Mutating a nanobody against the sulfur carrier protein ThiS

Target, ThiS from Actinomycetes: MSVTVTANGRSVTLADGAAVTDLLDQLGWSNRTVAVEHNGEALIRSEHPTTSLRDGDTLEIVKAVAGG

Starting nanobody: EVQLAESGGGLVEPGGSLRLSCAASGRTFNINTMGWGRQAPGKQRELVATITIAGRIRYVDSVKGRFTISRDNAKNTVYLQMNSLKPEDTAVYYCNAIEDLGYYDYEPSWGQGTQVTVSS

Both chains are numbered sequentially, without an antibody numbering scheme. All structures and binding outcomes here are computational estimates, and none has been measured.

The site spanned the target's N-terminal strands, a helix carrying Asp25, Gln26 and Leu27, and an adjoining loop carrying Trp29 and Arg32. The nanobody's CDR3 laid Ile98, Tyr104 and Tyr106 against this surface and formed salt bridges through Asp100 and Asp105. CDR1 and CDR2 met the helix, while framework Glu46 and Leu47 held the target's N-terminus. A script chose the mutations, and each design was compared with the best so far, the incumbent, which at first was the starting nanobody.

1. The first design carried T52H/I98P/Y106L. Thr52 in CDR2 grazed target Asp25, and Ile98 packed against target Gln26 and Leu27. Tyr106 hydrogen-bonded to the backbone of target Ala7 and Arg10 and lay against both, as well as Leu27 and Trp29. Predicted affinity was lower, and the nanobody could not be placed reliably. Proline may have distorted CDR3, although any of the mutations could have been responsible.

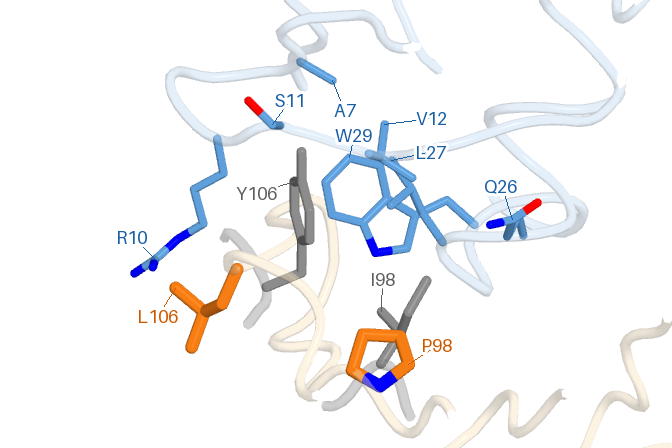
Y106L and I98P overlaid on the incumbent's pose near target Arg10, Leu27 and Trp29, with old side chains gray, new ones orange and target residues blue. These views use one predicted model apiece and draw its polar contacts as dashes; the discussion ignores those that don't recur across predictions.

2. N32R/Y104E/P108S altered CDR1 and CDR3. Asn32 rested on target Gly28, and Pro108 brushed target Arg10 and Ser11. Tyr104 made a backbone hydrogen bond to target Asn8 and packed among target Trp29, Arg32, Val34, Val62 and Lys63. The design came out behind in the prediction, with no dependable pose. Glutamate might complement the nearby positive charges, but probably could not replace a ring against the nonpolar surfaces.

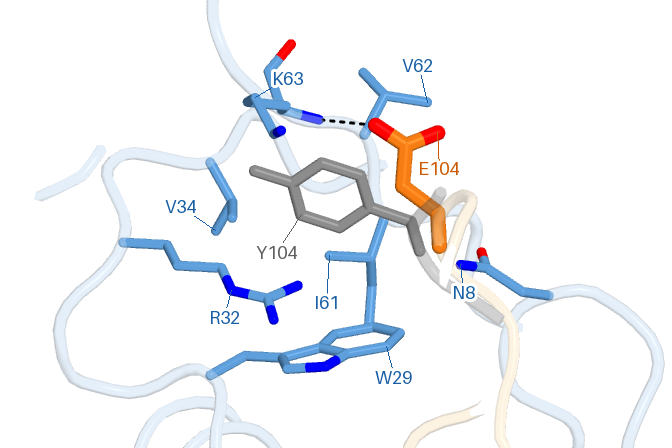
Y104E beside target Trp29, Arg32, Val34 and Lys63.

3. D100E/Y104F/Y106K changed both of these tyrosines and lengthened Asp100, the salt-bridge partner of target Arg32. The combination was expected to reduce affinity, and its binding geometry was uncertain. The first two mutations were conservative, so suspicion fell on Lys106, a positive charge introduced near target Arg10 and Leu27.

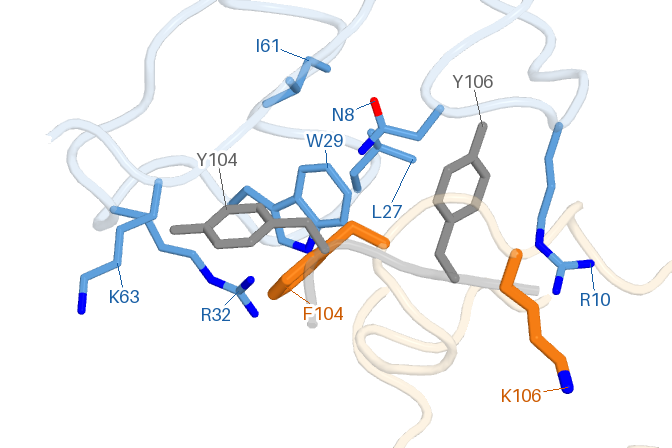
Y104F and Y106K overlaid on the incumbent's pose near target Arg10, Trp29 and Arg32.

4. In T33P/D100W/L101I, the replaced residues were CDR1 Thr33, which hydrogen-bonded to the backbone of target Gln26, Asp100, which paired with target Arg32, and Leu101, which skimmed target Arg10. Predicted affinity was lower, and no clear pose emerged. Proline may have disturbed the CDR1 contact, or tryptophan may have been too bulky.

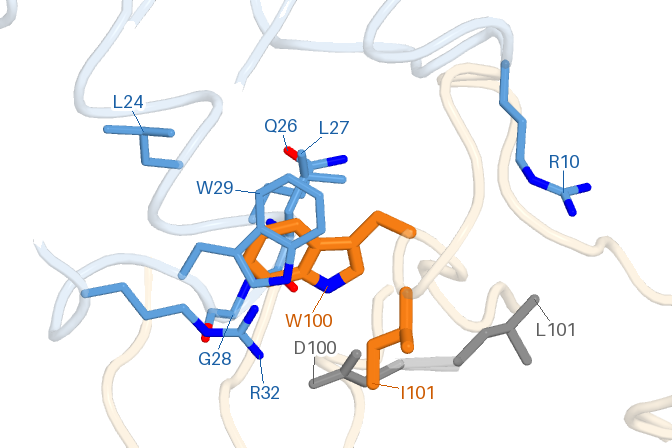
D100W and L101I overlaid on the incumbent's pose near target Arg10, Trp29 and Arg32.

5. N32Y/Y104W enlarged two side chains, one resting on target Gly28 and the other in the patch around target Trp29 and Val34. This design came out behind, without a trustworthy predicted complex. Crowding at either position was a plausible cause.

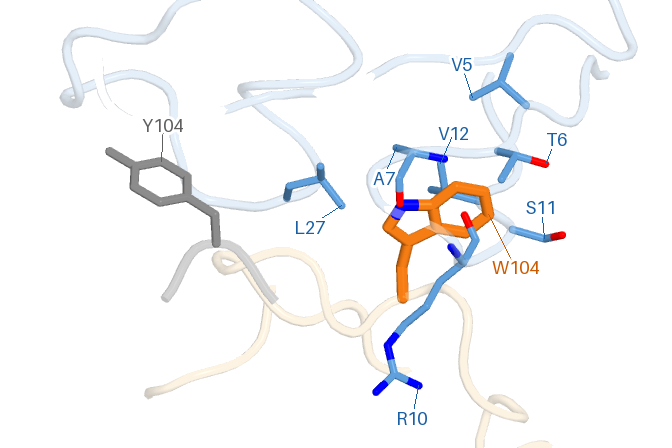
Y104W overlaid on the incumbent's pose, with target Ala7, Arg10, Val12 and Leu27.

6. Y104R/Y106G replaced the two rings that flanked target Trp29. The pair was expected to reduce affinity, and the model found no convincing placement. Arg104 would have faced like charges on target Arg32 and Lys63, while glycine would have removed all side-chain packing at position 106.

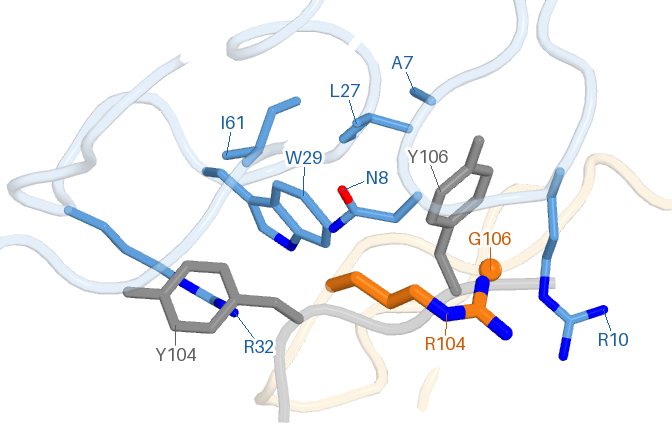
Y104R and Y106G overlaid on the incumbent's pose near target Arg10, Trp29 and Arg32.

7. D100L/Y106F removed the carboxylate that paired with target Arg32 and the hydroxyl that reached the target backbone at Ala7 and Arg10. Predicted affinity was essentially unchanged, and the incumbent stayed. Phe106 kept the packing and its own backbone bond to target Arg10, and added target Val12. Leu100 made only light contacts. Nanobody Tyr103 gained a backbone bond to target Arg32 as Tyr104 lost its packing there. Neither polar group seemed indispensable, though the new contacts may have compensated.

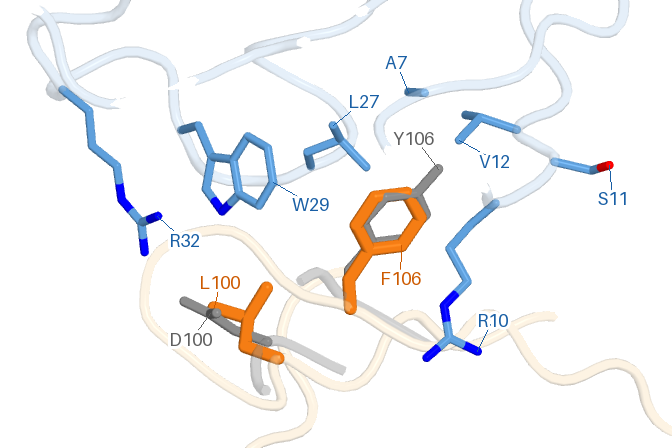
Y106F and D100L among target Arg10, Val12, Trp29 and Arg32.

8. T52V/I98T made the residue grazing target Asp25 nonpolar, and the one packed against target Gln26 and Leu27 smaller and polar. The design came out behind in the prediction, its pose unresolved. Poorer coverage of target Leu27 was a reasonable, though untested, explanation.

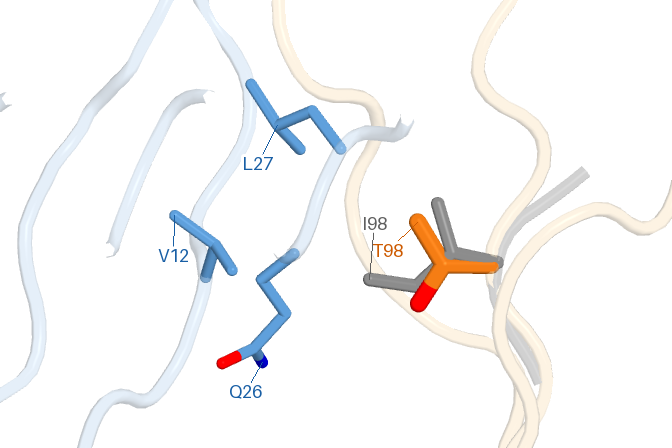
I98T overlaid on the incumbent's pose near target Val12, Gln26 and Leu27.

9. N32S/Y104F trimmed the residue on target Gly28 and took the hydroxyl from the ring beside target Trp29. Predicted affinity was lower, with no reliable pose. The original contacts offered little explanation for such mild changes having this effect.

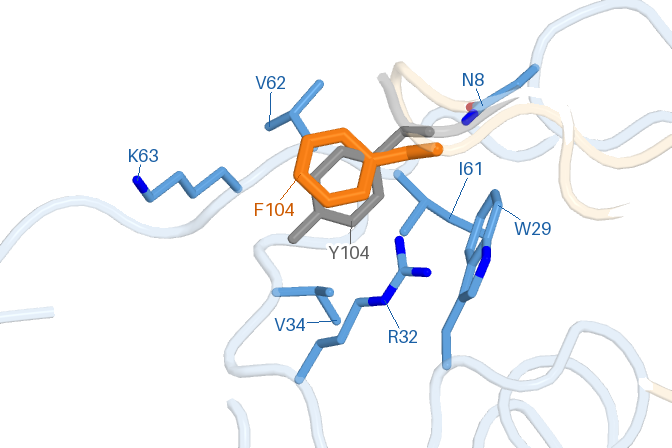
Y104F overlaid on the incumbent's pose near target Trp29, Val34 and Lys63.

10. D105I/Y106K changed two partners of target Arg10: Asp105, which formed a salt bridge with it, and Tyr106, which packed against it. These mutations were expected to reduce affinity, and the placement was uncertain. Removing an acid and adding a base beside an arginine probably made the charges less compatible.

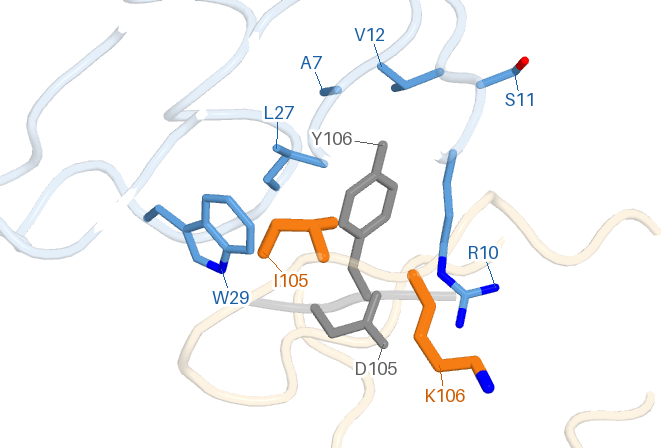
Y106K and D105I overlaid on the incumbent's pose near target Arg10, Leu27 and Trp29.

11. R56Y/E107Q/P108M replaced CDR2 Arg56, salt-bridged to target Asp25, and two CDR3 residues that lightly touched target Arg10. The design drew level in the prediction and was not adopted. Tyr56 made no lasting contact, but Gln107 hydrogen-bonded to target Arg10 and Met108 packed on target Val12 and Thr13. Gains along the strand may have offset the lost salt bridge.

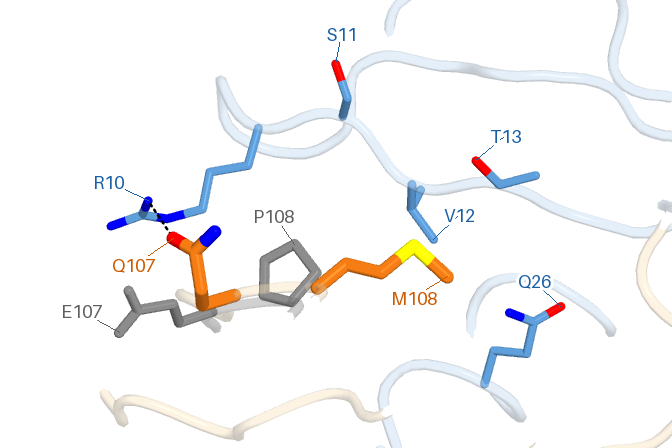
P108M and E107Q beside target Arg10, Val12 and Thr13.

12. D105L/P108R replaced the acid paired with target Arg10 and the proline that brushed it. Predicted affinity was lower, and no pose was well supported. As in design 10, the loop had become more positive near an arginine, which may have been unfavorable.

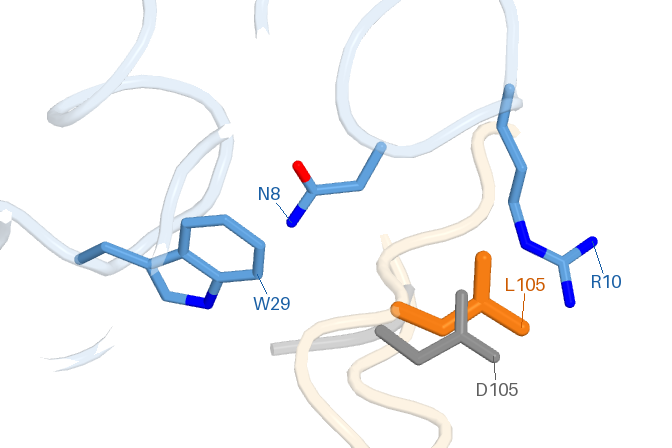
D105L overlaid on the incumbent's pose near target Asn8, Arg10 and Trp29.

13. I53S/Y104F/P108E changed CDR2 Ile53, which had no steady contact, the ring beside target Trp29, and the proline near target Arg10 and Ser11. Predicted affinity was much higher, and this design became the incumbent. Glu108 packed on target Val12 and Thr13 and hydrogen-bonded to both the backbone and side chain of the threonine. Phe104 kept the old contacts and added target Ile61, while Ser53 remained clear of the target. Nanobody Trp110 also reached target Thr13, and nanobody Asn32 bonded to the backbone of target Gln26. A firmer hold on the strand was the likeliest explanation, although no mutation was tested alone.

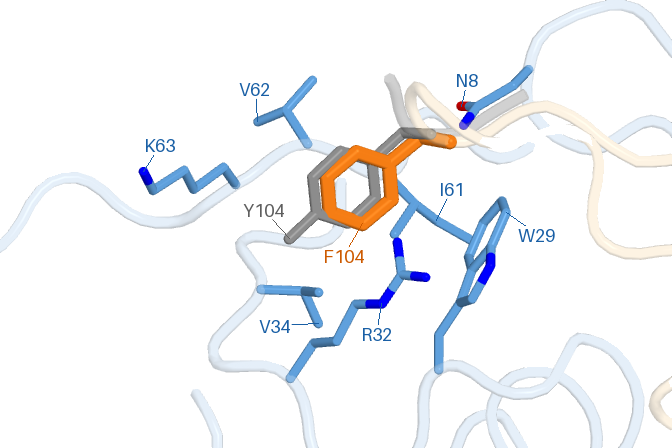
Y104F among target Trp29, Val34, Ile61 and Lys63.

14. R56K/F104Y/Y106T altered the partner of target Asp25, restored the hydroxyl at 104, and shrank the ring lying across target Ala7, Arg10, Val12, Leu27 and Trp29. Predicted affinity was about the same, so design 13 stood. Lys56 preserved the salt bridge, and Tyr104 gave up target Ile61. Thr106 kept only the backbone bond to target Arg10 and packing on Arg10 and Leu27. The contacts did not explain why this loss cost so little, but a ring at 106 was evidently not essential in this background.

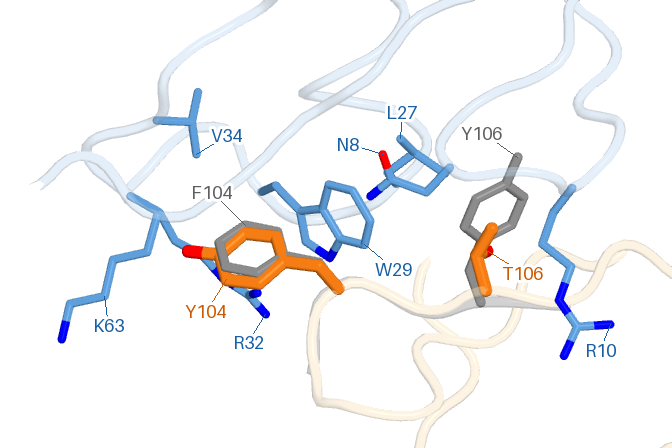
F104Y and Y106T near target Arg10, Leu27, Trp29 and Arg32.

15. F29L/F104Y combined a change at CDR1 Phe29, which made no persistent target contact, with the return of tyrosine to the patch around target Trp29 and Val34. The design came out ahead in the prediction and became the incumbent, retaining Ser53 and Glu108. Leu29 stayed off the target, and Tyr104 kept the phenylalanine's contacts except target Ile61. No new interaction accounted for the gain, which might have reflected a change in CDR1 shape.

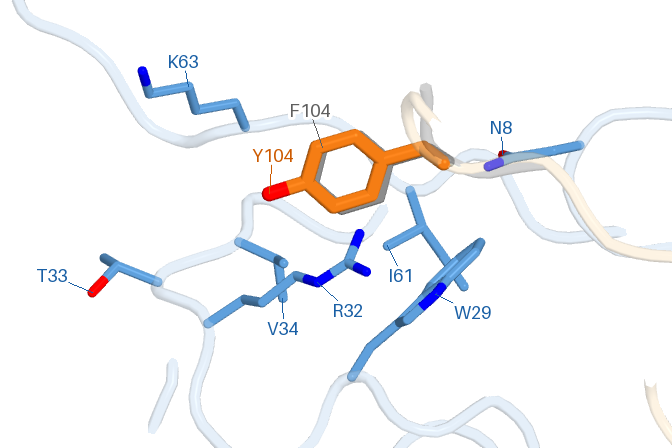
F104Y among target Trp29, Arg32, Val34 and Lys63.

16. D100E/L101H/Y104D changed the acid paired with target Arg32, the leucine skimming target Arg10, and the ring beside target Trp29. The combination was expected to reduce affinity greatly. Glu100 formed salt bridges with target Arg32 and Lys63 and a hydrogen bond to Trp29, while His101 made no steady contact. Asp104 kept its backbone bond to target Asn8 but lost all packing. The added polar contacts apparently could not replace the ring.

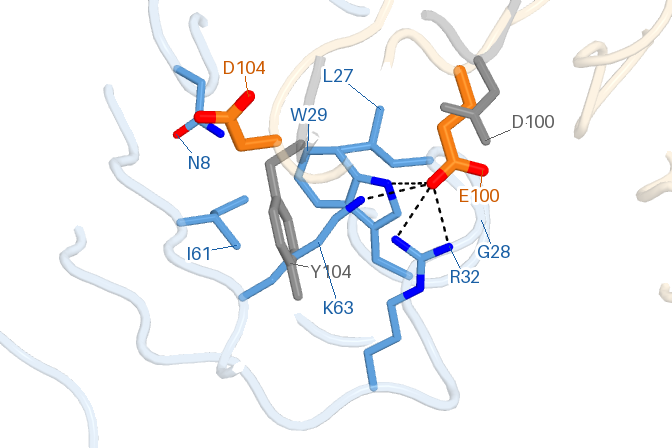
Y104D and D100E near target Trp29, Arg32 and Lys63.

17. N32Y/I98V/Y104F followed. Asn32 now bonded to the backbone of target Leu27 and packed on it and Gly28, Ile98 also packed on target Leu27, and Tyr104 lay beside target Trp29. The design came out far behind, with no credible predicted pose. Since phenylalanine at 104 had been accommodated in design 13, disturbance around target Leu27 seemed the likelier cause.

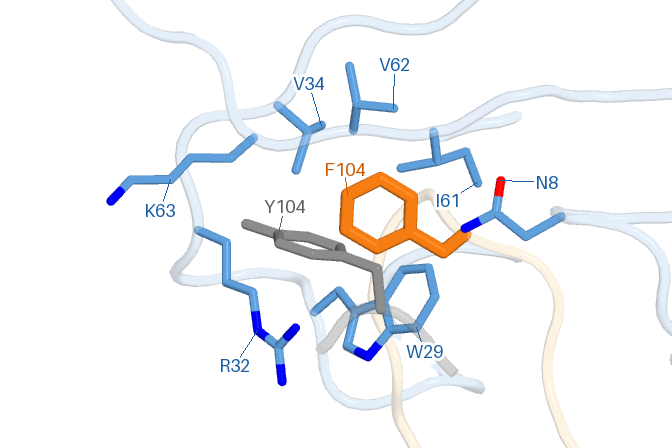
Y104F overlaid on the incumbent's pose near target Trp29, Val34 and Ile61.

18. D100I/L101F/E108I replaced the partner of target Arg32, the leucine near target Arg10, and the glutamate bonded to target Thr13. Predicted affinity was far lower, and the pose was uncertain. Leucine at 100 had been tolerated in design 7, which pointed toward the loss of Glu108's hydrogen bonds, though the other mutations may have contributed.

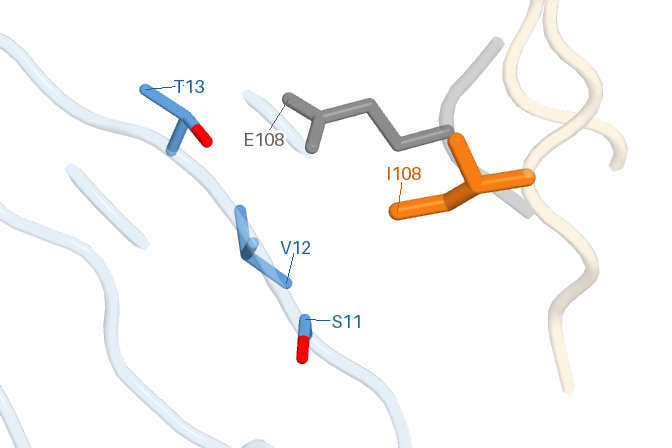
E108I beside target Ser11, Val12 and Thr13.

Design 15 was the best overall. It differed from the start by F29L/I53S/P108E, had much higher predicted affinity, and gave a confidently modelled interface.

Final nanobody: EVQLAESGGGLVEPGGSLRLSCAASGRTLNINTMGWGRQAPGKQRELVATITSAGRIRYVDSVKGRFTISRDNAKNTVYLQMNSLKPEDTAVYYCNAIEDLGYYDYEESWGQGTQVTVSS

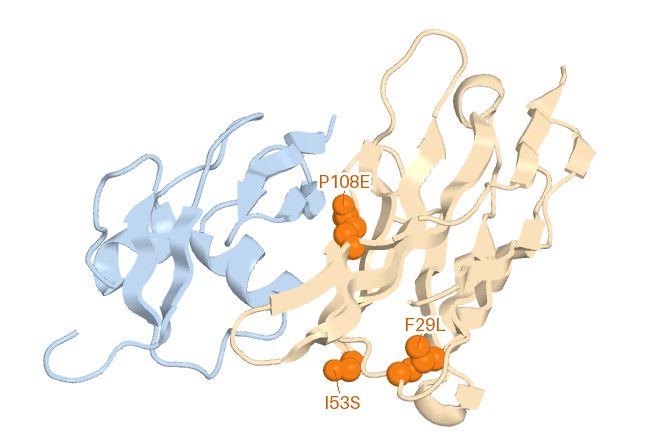
The final complex, with the target pale blue, the nanobody pale orange and the side chains that differ from the start shown as orange spheres.

The predictions favored a CDR3 that covered the target's nonpolar surface and held its strand. Position 104 suited tyrosine or phenylalanine against target Trp29 and Val34, and every design with a charged residue or tryptophan there fell behind. Position 108 did best with glutamate bonded to target Thr13, though methionine was tolerated. Position 106 accepted tyrosine, phenylalanine or threonine, each keeping the backbone bond to target Arg10, whereas designs with leucine, lysine or glycine fared worse.

The predictions also favored keeping Asn32, Thr33 and Ile98 against the end of the target helix, and Asp105 beside target Arg10. The salt bridges from positions 56 and 100 appeared more replaceable. Framework Glu46 and Leu47 and CDR2 Arg58 also contacted the target but were never varied. The changes to avoid appeared to be added positive charge near target Arg10, a tyrosine in place of Asn32, and trading the ring at 104 for salt bridges. Because the mutations always came in combination, these preferences remain inferences.